# Reading a nanobody interface on a Bacillales alcohol dehydrogenase domain

The target, an alcohol dehydrogenase catalytic domain-containing protein from Bacillales, has this sequence: MKALKLYGVEDLRYEDNEKPVIESANDVIVKVRATGICGSDTSRYKKMGPYIQGMPFGHEFSGVVDAIGSDVTHVNLGDKVTGCPAIPCYQCEYCLKGEYARCEKLFVIGSYEPGSFAEYVKLPAQNVL

The starting binder, a nanobody (VHH), has this one: QVQLQESGGGLVQAGGSLRLSCAASGTLRDLEYVGWYRQAPGKERELVAGINIRGRTNYADSVKSRFTISRDNAKNTVYLQMNSLKPEDTAVYYCAAVRIRDPYDDYWGQGTQVTVSS

Here is the predicted structure of the unmutated complex.
Amino acid sequence: MKALKLYGVEDLRYEDNEKPVIESANDVIVKVRATGICGSDTSRYKKMGPYIQGMPFGHEFSGVVDAIGSDVTHVNLGDKVTGCPAIPCYQCEYCLKGEYARCEKLFVIGSYEPGSFAEYVKLPAQNVL
Amino acid sequence: QVQLQESGGGLVQAGGSLRLSCAASGTLRDLEYVGWYRQAPGKERELVAGINIRGRTNYADSVKSRFTISRDNAKNTVYLQMNSLKPEDTAVYYCAAVRIRDPYDDYWGQGTQVTVSS
Repeated sequence: MKALKLYGVEDLRYEDNEKPVIESANDVIVKVRATGICGSDTSRYKKMGPYIQGMPFGHEFSGVVDAIGSDVTHVNLGDKVTGCPAIPCYQCEYCLKGEYARCEKLFVIGSYEPGSFAEYVKLPAQNVL
Repeated sequence: QVQLQESGGGLVQAGGSLRLSCAASGTLRDLEYVGWYRQAPGKERELVAGINIRGRTNYADSVKSRFTISRDNAKNTVYLQMNSLKPEDTAVYYCAAVRIRDPYDDYWGQGTQVTVSS
């Protein structure tokens, strides 16, 4: 798939990247139709550089469900969706209490896992809206 | 607000080592990313090494295998271990961070001077 991959400060390349695959029963793959750019994306491009070398970033998107894991029930193939970009672990004491914002392993799409500046993005079904 | 304070800079002979520290005023757990940057006189600021909240690291090619970034969440401190130092490593070194829920603001320290003599 095509993606925007950051290799250094202001070194953004449009090139091929490995397409995401379903790996967990809760995985959803979204074909990205639109992606937003926010201040953290601009800061990463102009100042901070890549958090992970050559990984696509971006965390604001909308698109169409392309694939779903076996446990996914609230969305179907072809549905128009968006994603909640902050991904909790769903297993720590705060997550088990429903306090996801305090998750001990909280991360944002594009900071640890591949982000939305690509043709496809993978995220947990619980983050798909 | 996050305040960052660098320390551990100084004068060292080529081939020597230094360890830089970046102390954060809050918990490192709130920082999605912490990076070390450097700026030599007349040059642009460049990324040296970064570490994210999950411990994933990234290094500039010029420092790969010589420098190691690490984090100590208990001490709210990110370290840069610099080995096999070269005169071209001479620069002001800055610590910078981004918060998980405040994506518009990046936070920078005051900088610490590293001078590598031949």

Residues are numbered sequentially along each chain, not by an antibody scheme. Nothing here is measured: every structure and every effect on binding is a prediction.

The site combines a helical stretch of the target, including S40, K47 and M48, with loops carrying P50 to I52 and E104 to Y112. In the starting model, binder Y33, Y37, A96 and W108 gather around target M48, while binder D106 forms a salt bridge with target K47. The binder's CDR2 lies against the target loops. Each round makes one or more substitutions in the incumbent, the best design so far, which at first is the starting nanobody.

## CDR1 and the surroundings of target M48

What happens when round 1 combines E32R and Y33N in CDR1 with I53A in CDR2? Predicted affinity falls. In the incumbent, binder E32 rests against target V108 and S111, binder Y33 covers target M48 and Y51, and binder I53 grazes target L106. The variant has no reliable placement, so its contacts are unknown. Losing the aromatic ring may matter, but the charge reversal and the shortened side chain are equally untested alone.

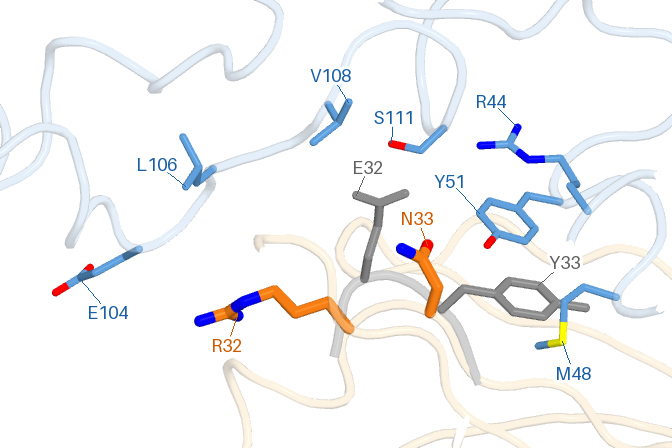
E32R and Y33N, laid onto the earlier design's pose near target M48, Y51, V108 and S111, with old side chains gray, new ones orange and target residues blue. Throughout, dashed lines are the polar contacts of just the one model drawn; the text goes by what most predictions agree on, which may be fewer bonds.

How does A96L, at the base of CDR3, fare in round 2? It is predicted to weaken binding. Binder A96 sits against target M48, and with leucine the model finds no convincing arrangement. Leucine suits methionine chemically, so the likely trouble is a lack of room.

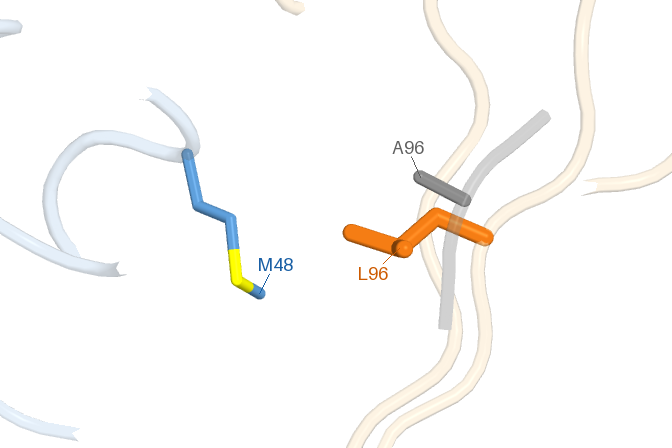
A96L beside target M48.

Round 3 brings E32I, R56Y and R99S, one in each CDR; what is their joint effect? Predicted affinity is about unchanged. Binder I32 gives up the glutamate's contacts with target V108 and S111, and its backbone hydrogen-bonds to target Y112. Binder Y56 keeps the arginine's contact with target I52 but not with Y112, and position 99 has no lasting contact either way. Binder I53 gains packing and a backbone hydrogen bond with target Y112, while binder N58 leaves target Y51. Gains and losses may cancel, and the incumbent stays.

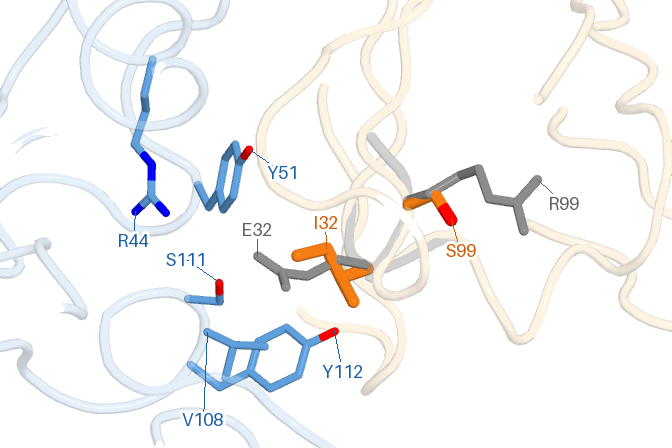
E32I and R99S, with target V108, S111 and Y112.

## CDR3 and the helical stretch

What does D106W in CDR3 do in round 4? The variant is a poorer predicted binder. Binder D106 pairs with the positive charge of target K47, which tryptophan cannot do, and no dependable pose emerges. The lost salt bridge is a plausible cause, although the bulky ring may contribute.

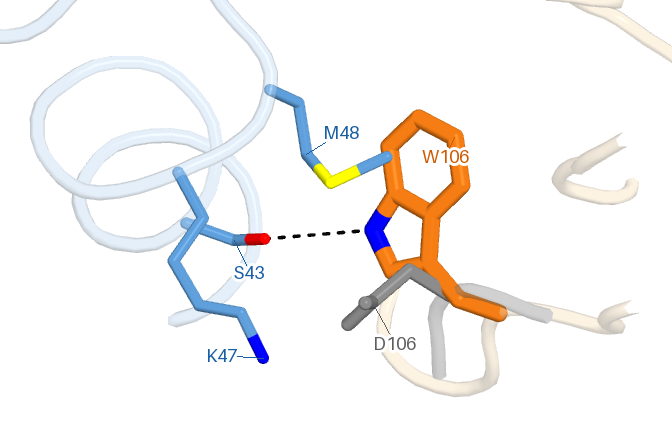
D106W near target S43, K47 and M48.

And P103V, earlier in the same loop, in round 5? The calculation rates it level with the incumbent. Binder V103 keeps proline's backbone-to-backbone hydrogen bond with target S40 and adds contact with target C38, while binder R101 loses its hydrogen bond to the backbone of target A101. A main-chain bond need not depend on the side chain, which may explain the tolerance. The substitution is not kept.

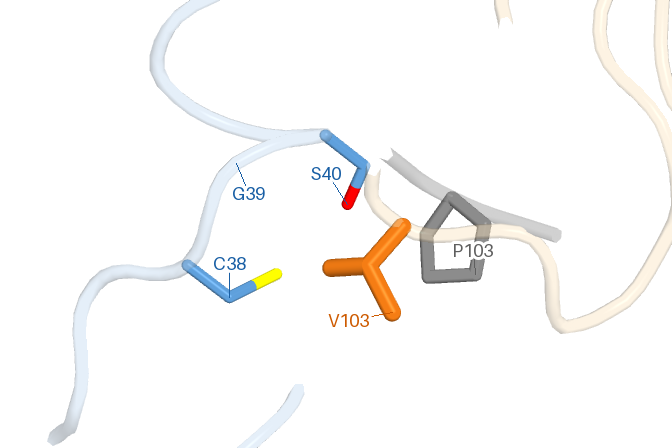
P103V alongside target C38, G39 and S40.

Where does round 6 lead, with R56G in CDR2 and V98A and D106M in CDR3? This design is predicted to bind more weakly, and its position on the target is uncertain. The substitutions remove binder R56's side chain from target I52 and Y112, shorten binder V98 where it brushes target M48 and Y51, and again take away the charge facing target K47. That agrees with round 4 without singling out D106M.

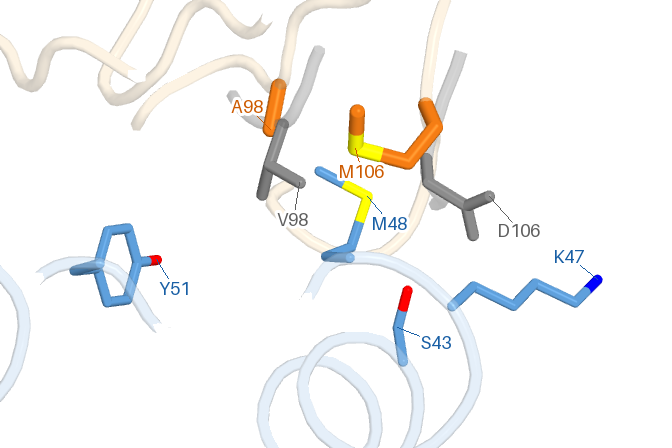
D106M and V98A, with target K47, M48 and Y51.

Does I100V in CDR3 make a difference in round 7? Predicted binding holds steady, so the incumbent remains. Binder V100 leans on target L106 just as isoleucine does, suggesting that this hydrophobic contact can spare a carbon.

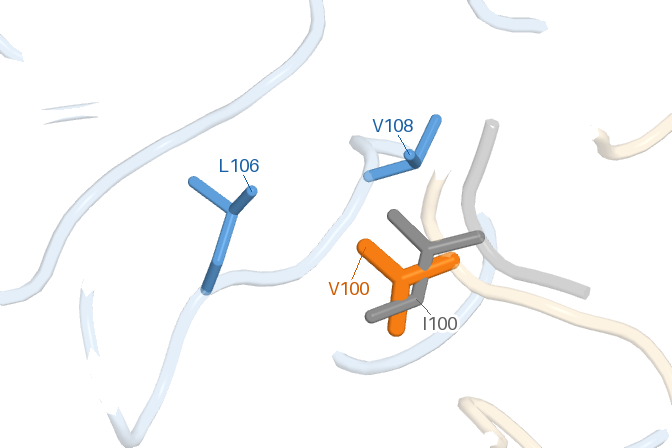
I100V near target L106 and V108.

What about A97G, near the base of CDR3, in round 8? It has no clear effect on predicted affinity and is set aside. Alanine and glycine both make only glancing contact with target M48, so the methyl group probably adds little.

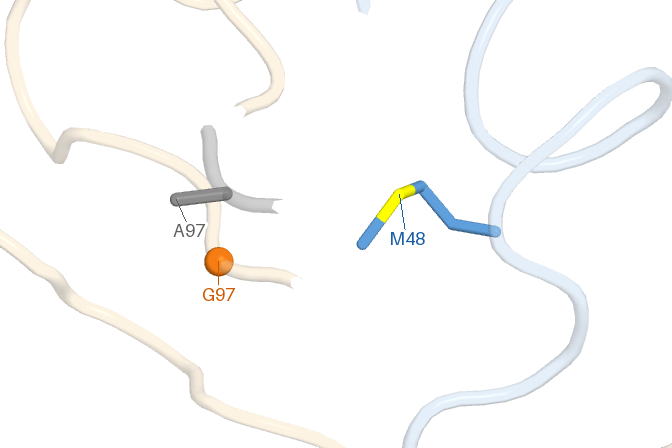
A97G next to target M48.

## The loops from target P50 to Y112

How does the calculation treat round 9, with R29S in CDR1 and R54K and N58E in CDR2? It disfavors the combination. Beforehand, binder R29 skims target R102 and E104, binder R54 lies against target K105 and Y112, and binder N58 touches target Y51 and hydrogen-bonds to the backbone of target P50. Afterward, no pose is trustworthy. Glutamate would be a poor partner for a backbone carbonyl, but the cause could lie with any of the three.

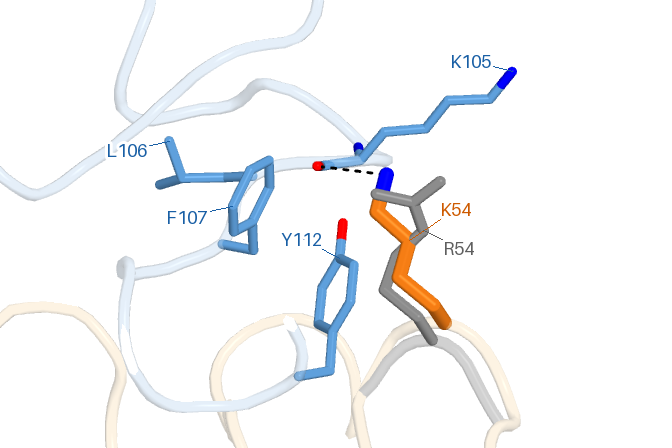
R54K among target K105, L106, F107 and Y112.

What follows from Y33K in CDR1 with A97L and P103Q in CDR3, in round 10? Predicted affinity drops, and the model cannot settle on a complex. Lysine replaces the binder ring that covers target M48 and Y51, leucine adds bulk near target M48, and glutamine replaces the proline by target S40. As in round 1, a design without an aromatic residue at 33 does poorly, though other substitutions again cloud the comparison.

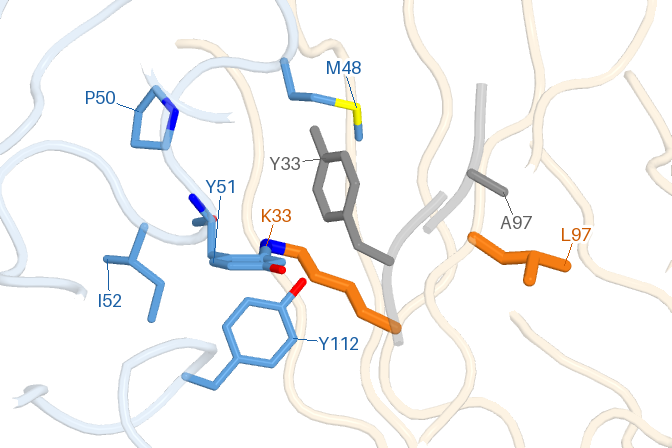
Y33K and A97L, with target M48, P50 and Y51.

Round 11 tries E32I, G55D and P103Y, one per CDR; how does it compare? It is about as good a predicted binder as the incumbent, which stays. Binder I32 only brushes target L106, F107, V108 and S111, and position 55 remains without a stable contact. Binder Y103 grazes target C38 and S40, without the earlier backbone bond. Elsewhere, binder R29 gains a salt bridge with target E104 and binder R54 a hydrogen bond to the backbone of target I87, while binder N58 loses its bond to target P50. New contacts need not bring a net gain.

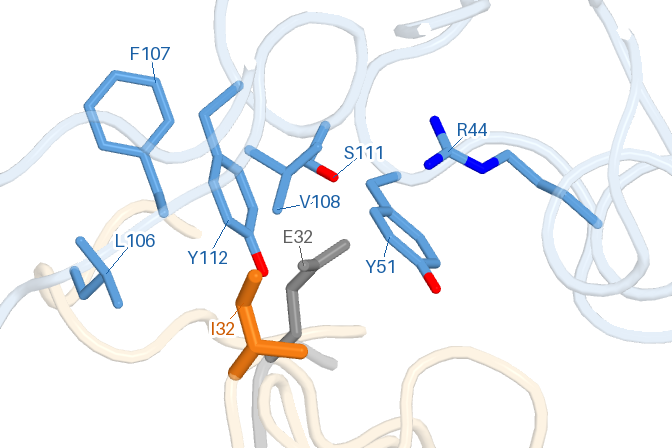
E32I near target L106, F107, V108 and S111.

What comes of E32Y, N52Y and Y104R, also spread over the three CDRs, in round 12? Together they are predicted to weaken binding. In the incumbent, binder E32 meets target V108 and S111, binder N52 hydrogen-bonds to the backbone of target S111, and binder Y104 rests on target G39. The new rings might crowd the target loop, but with no credible pose and no single substitutions to compare, that is conjecture.

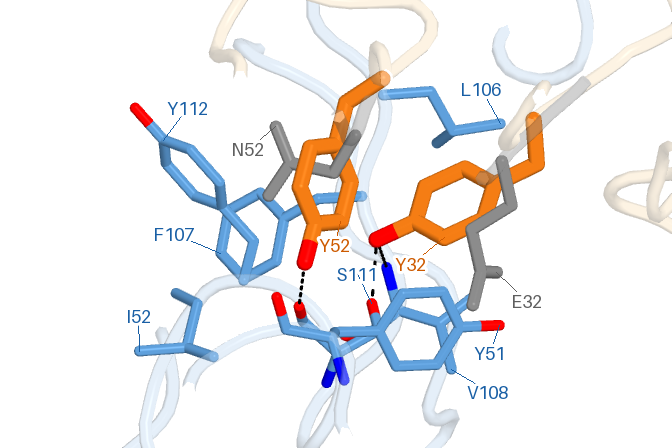
E32Y and N52Y, with target Y51, V108, S111 and Y112.

How does I100L in CDR3 perform in round 13? Predicted affinity stays where it is, and so does the incumbent. Binder L100 keeps the contact with target L106 and also reaches target F107. With round 7, this suggests the position accepts several aliphatic shapes about equally.

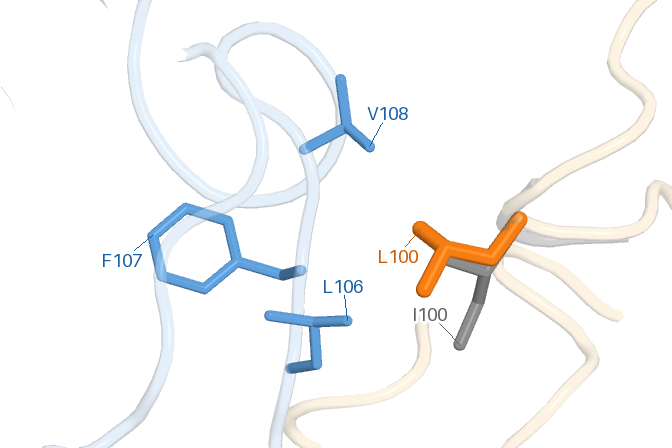
I100L against target L106 and F107.

What does N52Q in CDR2 do in round 14? Predicted affinity rises, and the variant becomes the incumbent. Binder Q52 retains asparagine's hydrogen bond to the backbone of target S111 and now also touches target Y51. The extra methylene seems to give the same amide chemistry a more useful reach.

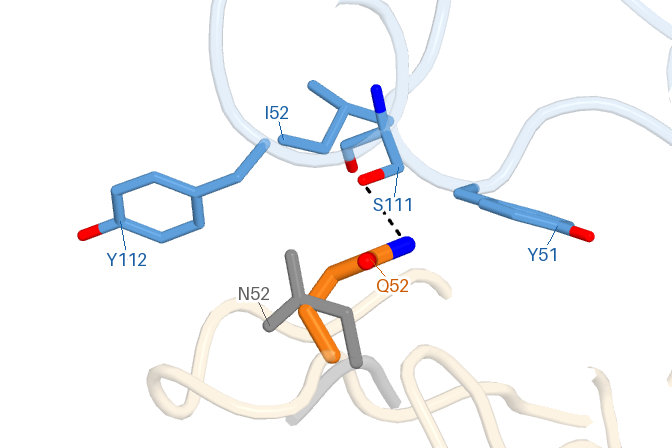
N52Q with target Y51, I52, S111 and Y112.

And Y33W in CDR1, added to that design in round 15? It is predicted to strengthen binding and is carried forward with N52Q. Tyrosine touches both target M48 and Y51, whereas tryptophan concentrates on Y51. Its neighbors adjust: binder E32 moves from target V108 to Y51, binder Q52 shifts its packing from target Y51 to S111, and binder D106 gains contact with target M48. The broader ring plausibly fits the target tyrosine better, though the rearrangement may also help.

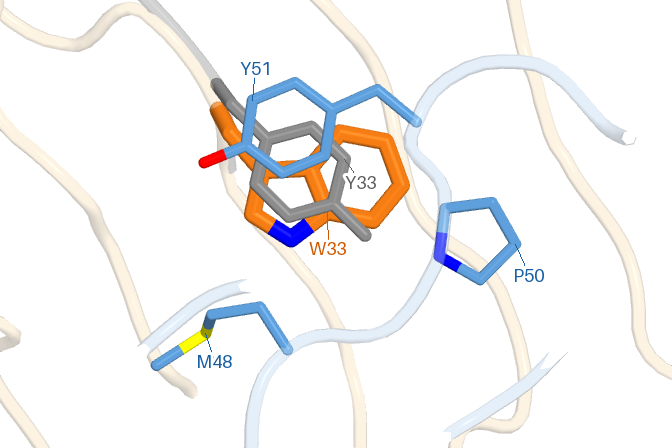
Y33W near target M48, P50 and Y51.

What results when round 16 adds R29Y in CDR1 and G55D and R56M in CDR2? The design is predicted to bind more tightly, and all three join the incumbent. Binder Y29 lies against target E104, where arginine had no lasting contact in the preceding design. Binder M56 still meets target I52 and Y112, but lacks the arginine's hydrogen bond to the Y112 backbone. Binder D55, like the glycine, has no stable partner. Binder E32 gains a salt bridge with target R44, and binder Q52 loses its packing against target S111. Methionine's flexible, nonpolar chain may suit the isoleucine and tyrosine it faces, but no substitution can be credited alone.

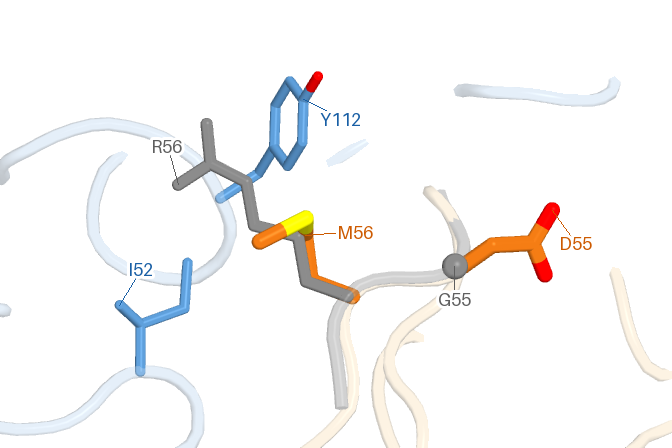
R56M and G55D, with target I52 and Y112.

## CDR3 at the rim of the site

Does D105Y in CDR3 shift the balance in round 17? Predicted binding is essentially the same, and the substitution is dropped. Binder D105 just reaches target S43, while tyrosine finds no consistent partner. Binder E32, I53 and R54 gain contacts with target V108, K105 and C89, respectively, but these bring no evident benefit.

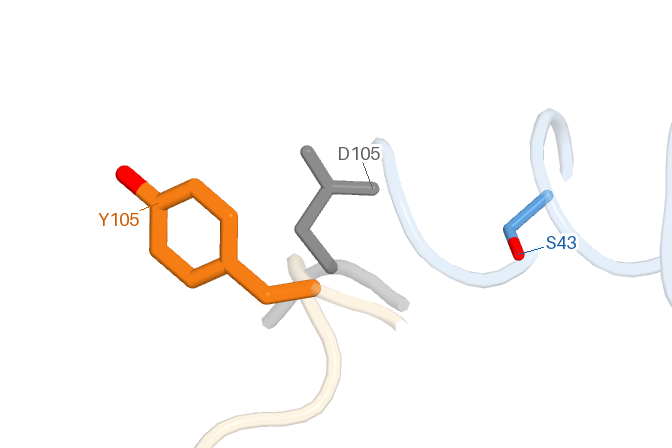
D105Y near target S43.

What of P103A, in the same loop, in round 18? The calculation neither favors nor disfavors it, leaving the incumbent in place. In this background, neither proline nor alanine at binder position 103 keeps up a contact with the target, so there is probably little to gain or lose.

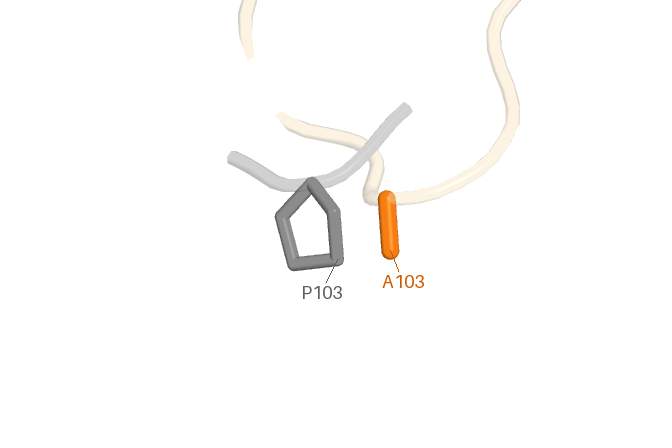
P103A, with no target residue close enough to be drawn.

## The whole interface

The best design comes from round 16 and carries R29Y, Y33W, N52Q, G55D and R56M. It is predicted to bind far more tightly than the starting nanobody, with moderate confidence in the modelled interface.

Its sequence is: QVQLQESGGGLVQAGGSLRLSCAASGTLYDLEWVGWYRQAPGKERELVAGIQIRDMTNYADSVKSRFTISRDNAKNTVYLQMNSLKPEDTAVYYCAAVRIRDPYDDYWGQGTQVTVSS

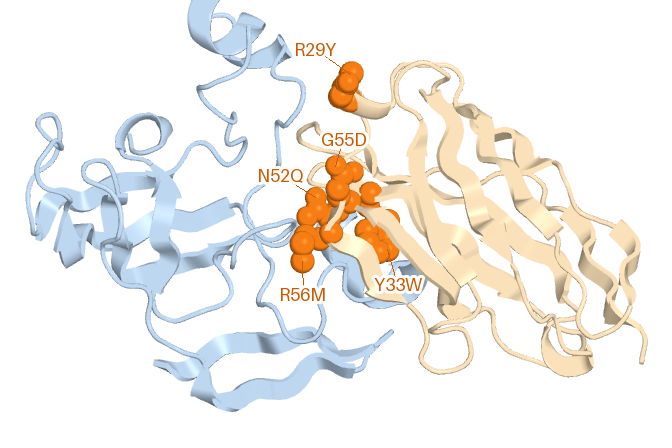
The final complex, with the target pale blue, the binder pale orange and side chains that differ from the start as orange spheres.

Around target M48, the predictions favor close nonpolar packing from binder Y37, A96, V98 and W108, with Y37 also hydrogen-bonding to the target backbone. Binder position 96 appears to need a small side chain. The calculation also favors keeping binder D106, which pairs with target K47 and hydrogen-bonds to target S43. The best design has another acid, binder E32, facing target R44.

At target Y51, the predictions favor a large aromatic residue at binder position 33, with tryptophan ahead of tyrosine. At binder position 52 they prefer glutamine to asparagine, although in the final model it rests against target Y112 and its bond to target S111 is no longer seen. Binder I53, R54 and an aliphatic residue at 100 cover target K105 to F107, and binder N58 bonds to the backbone of target P50. Binder Y29 at target E104 and binder M56 at target I52 and Y112 are supported only as a group with D55.

The clearest things to avoid, by these predictions, are leucine at binder position 96 and tryptophan in place of binder D106. Giving up the aromatic ring at 33 also looks risky, though it is tested only in combinations. The single substitutions tried at binder positions 97, 100, 103 and 105 leave predicted affinity about where it was.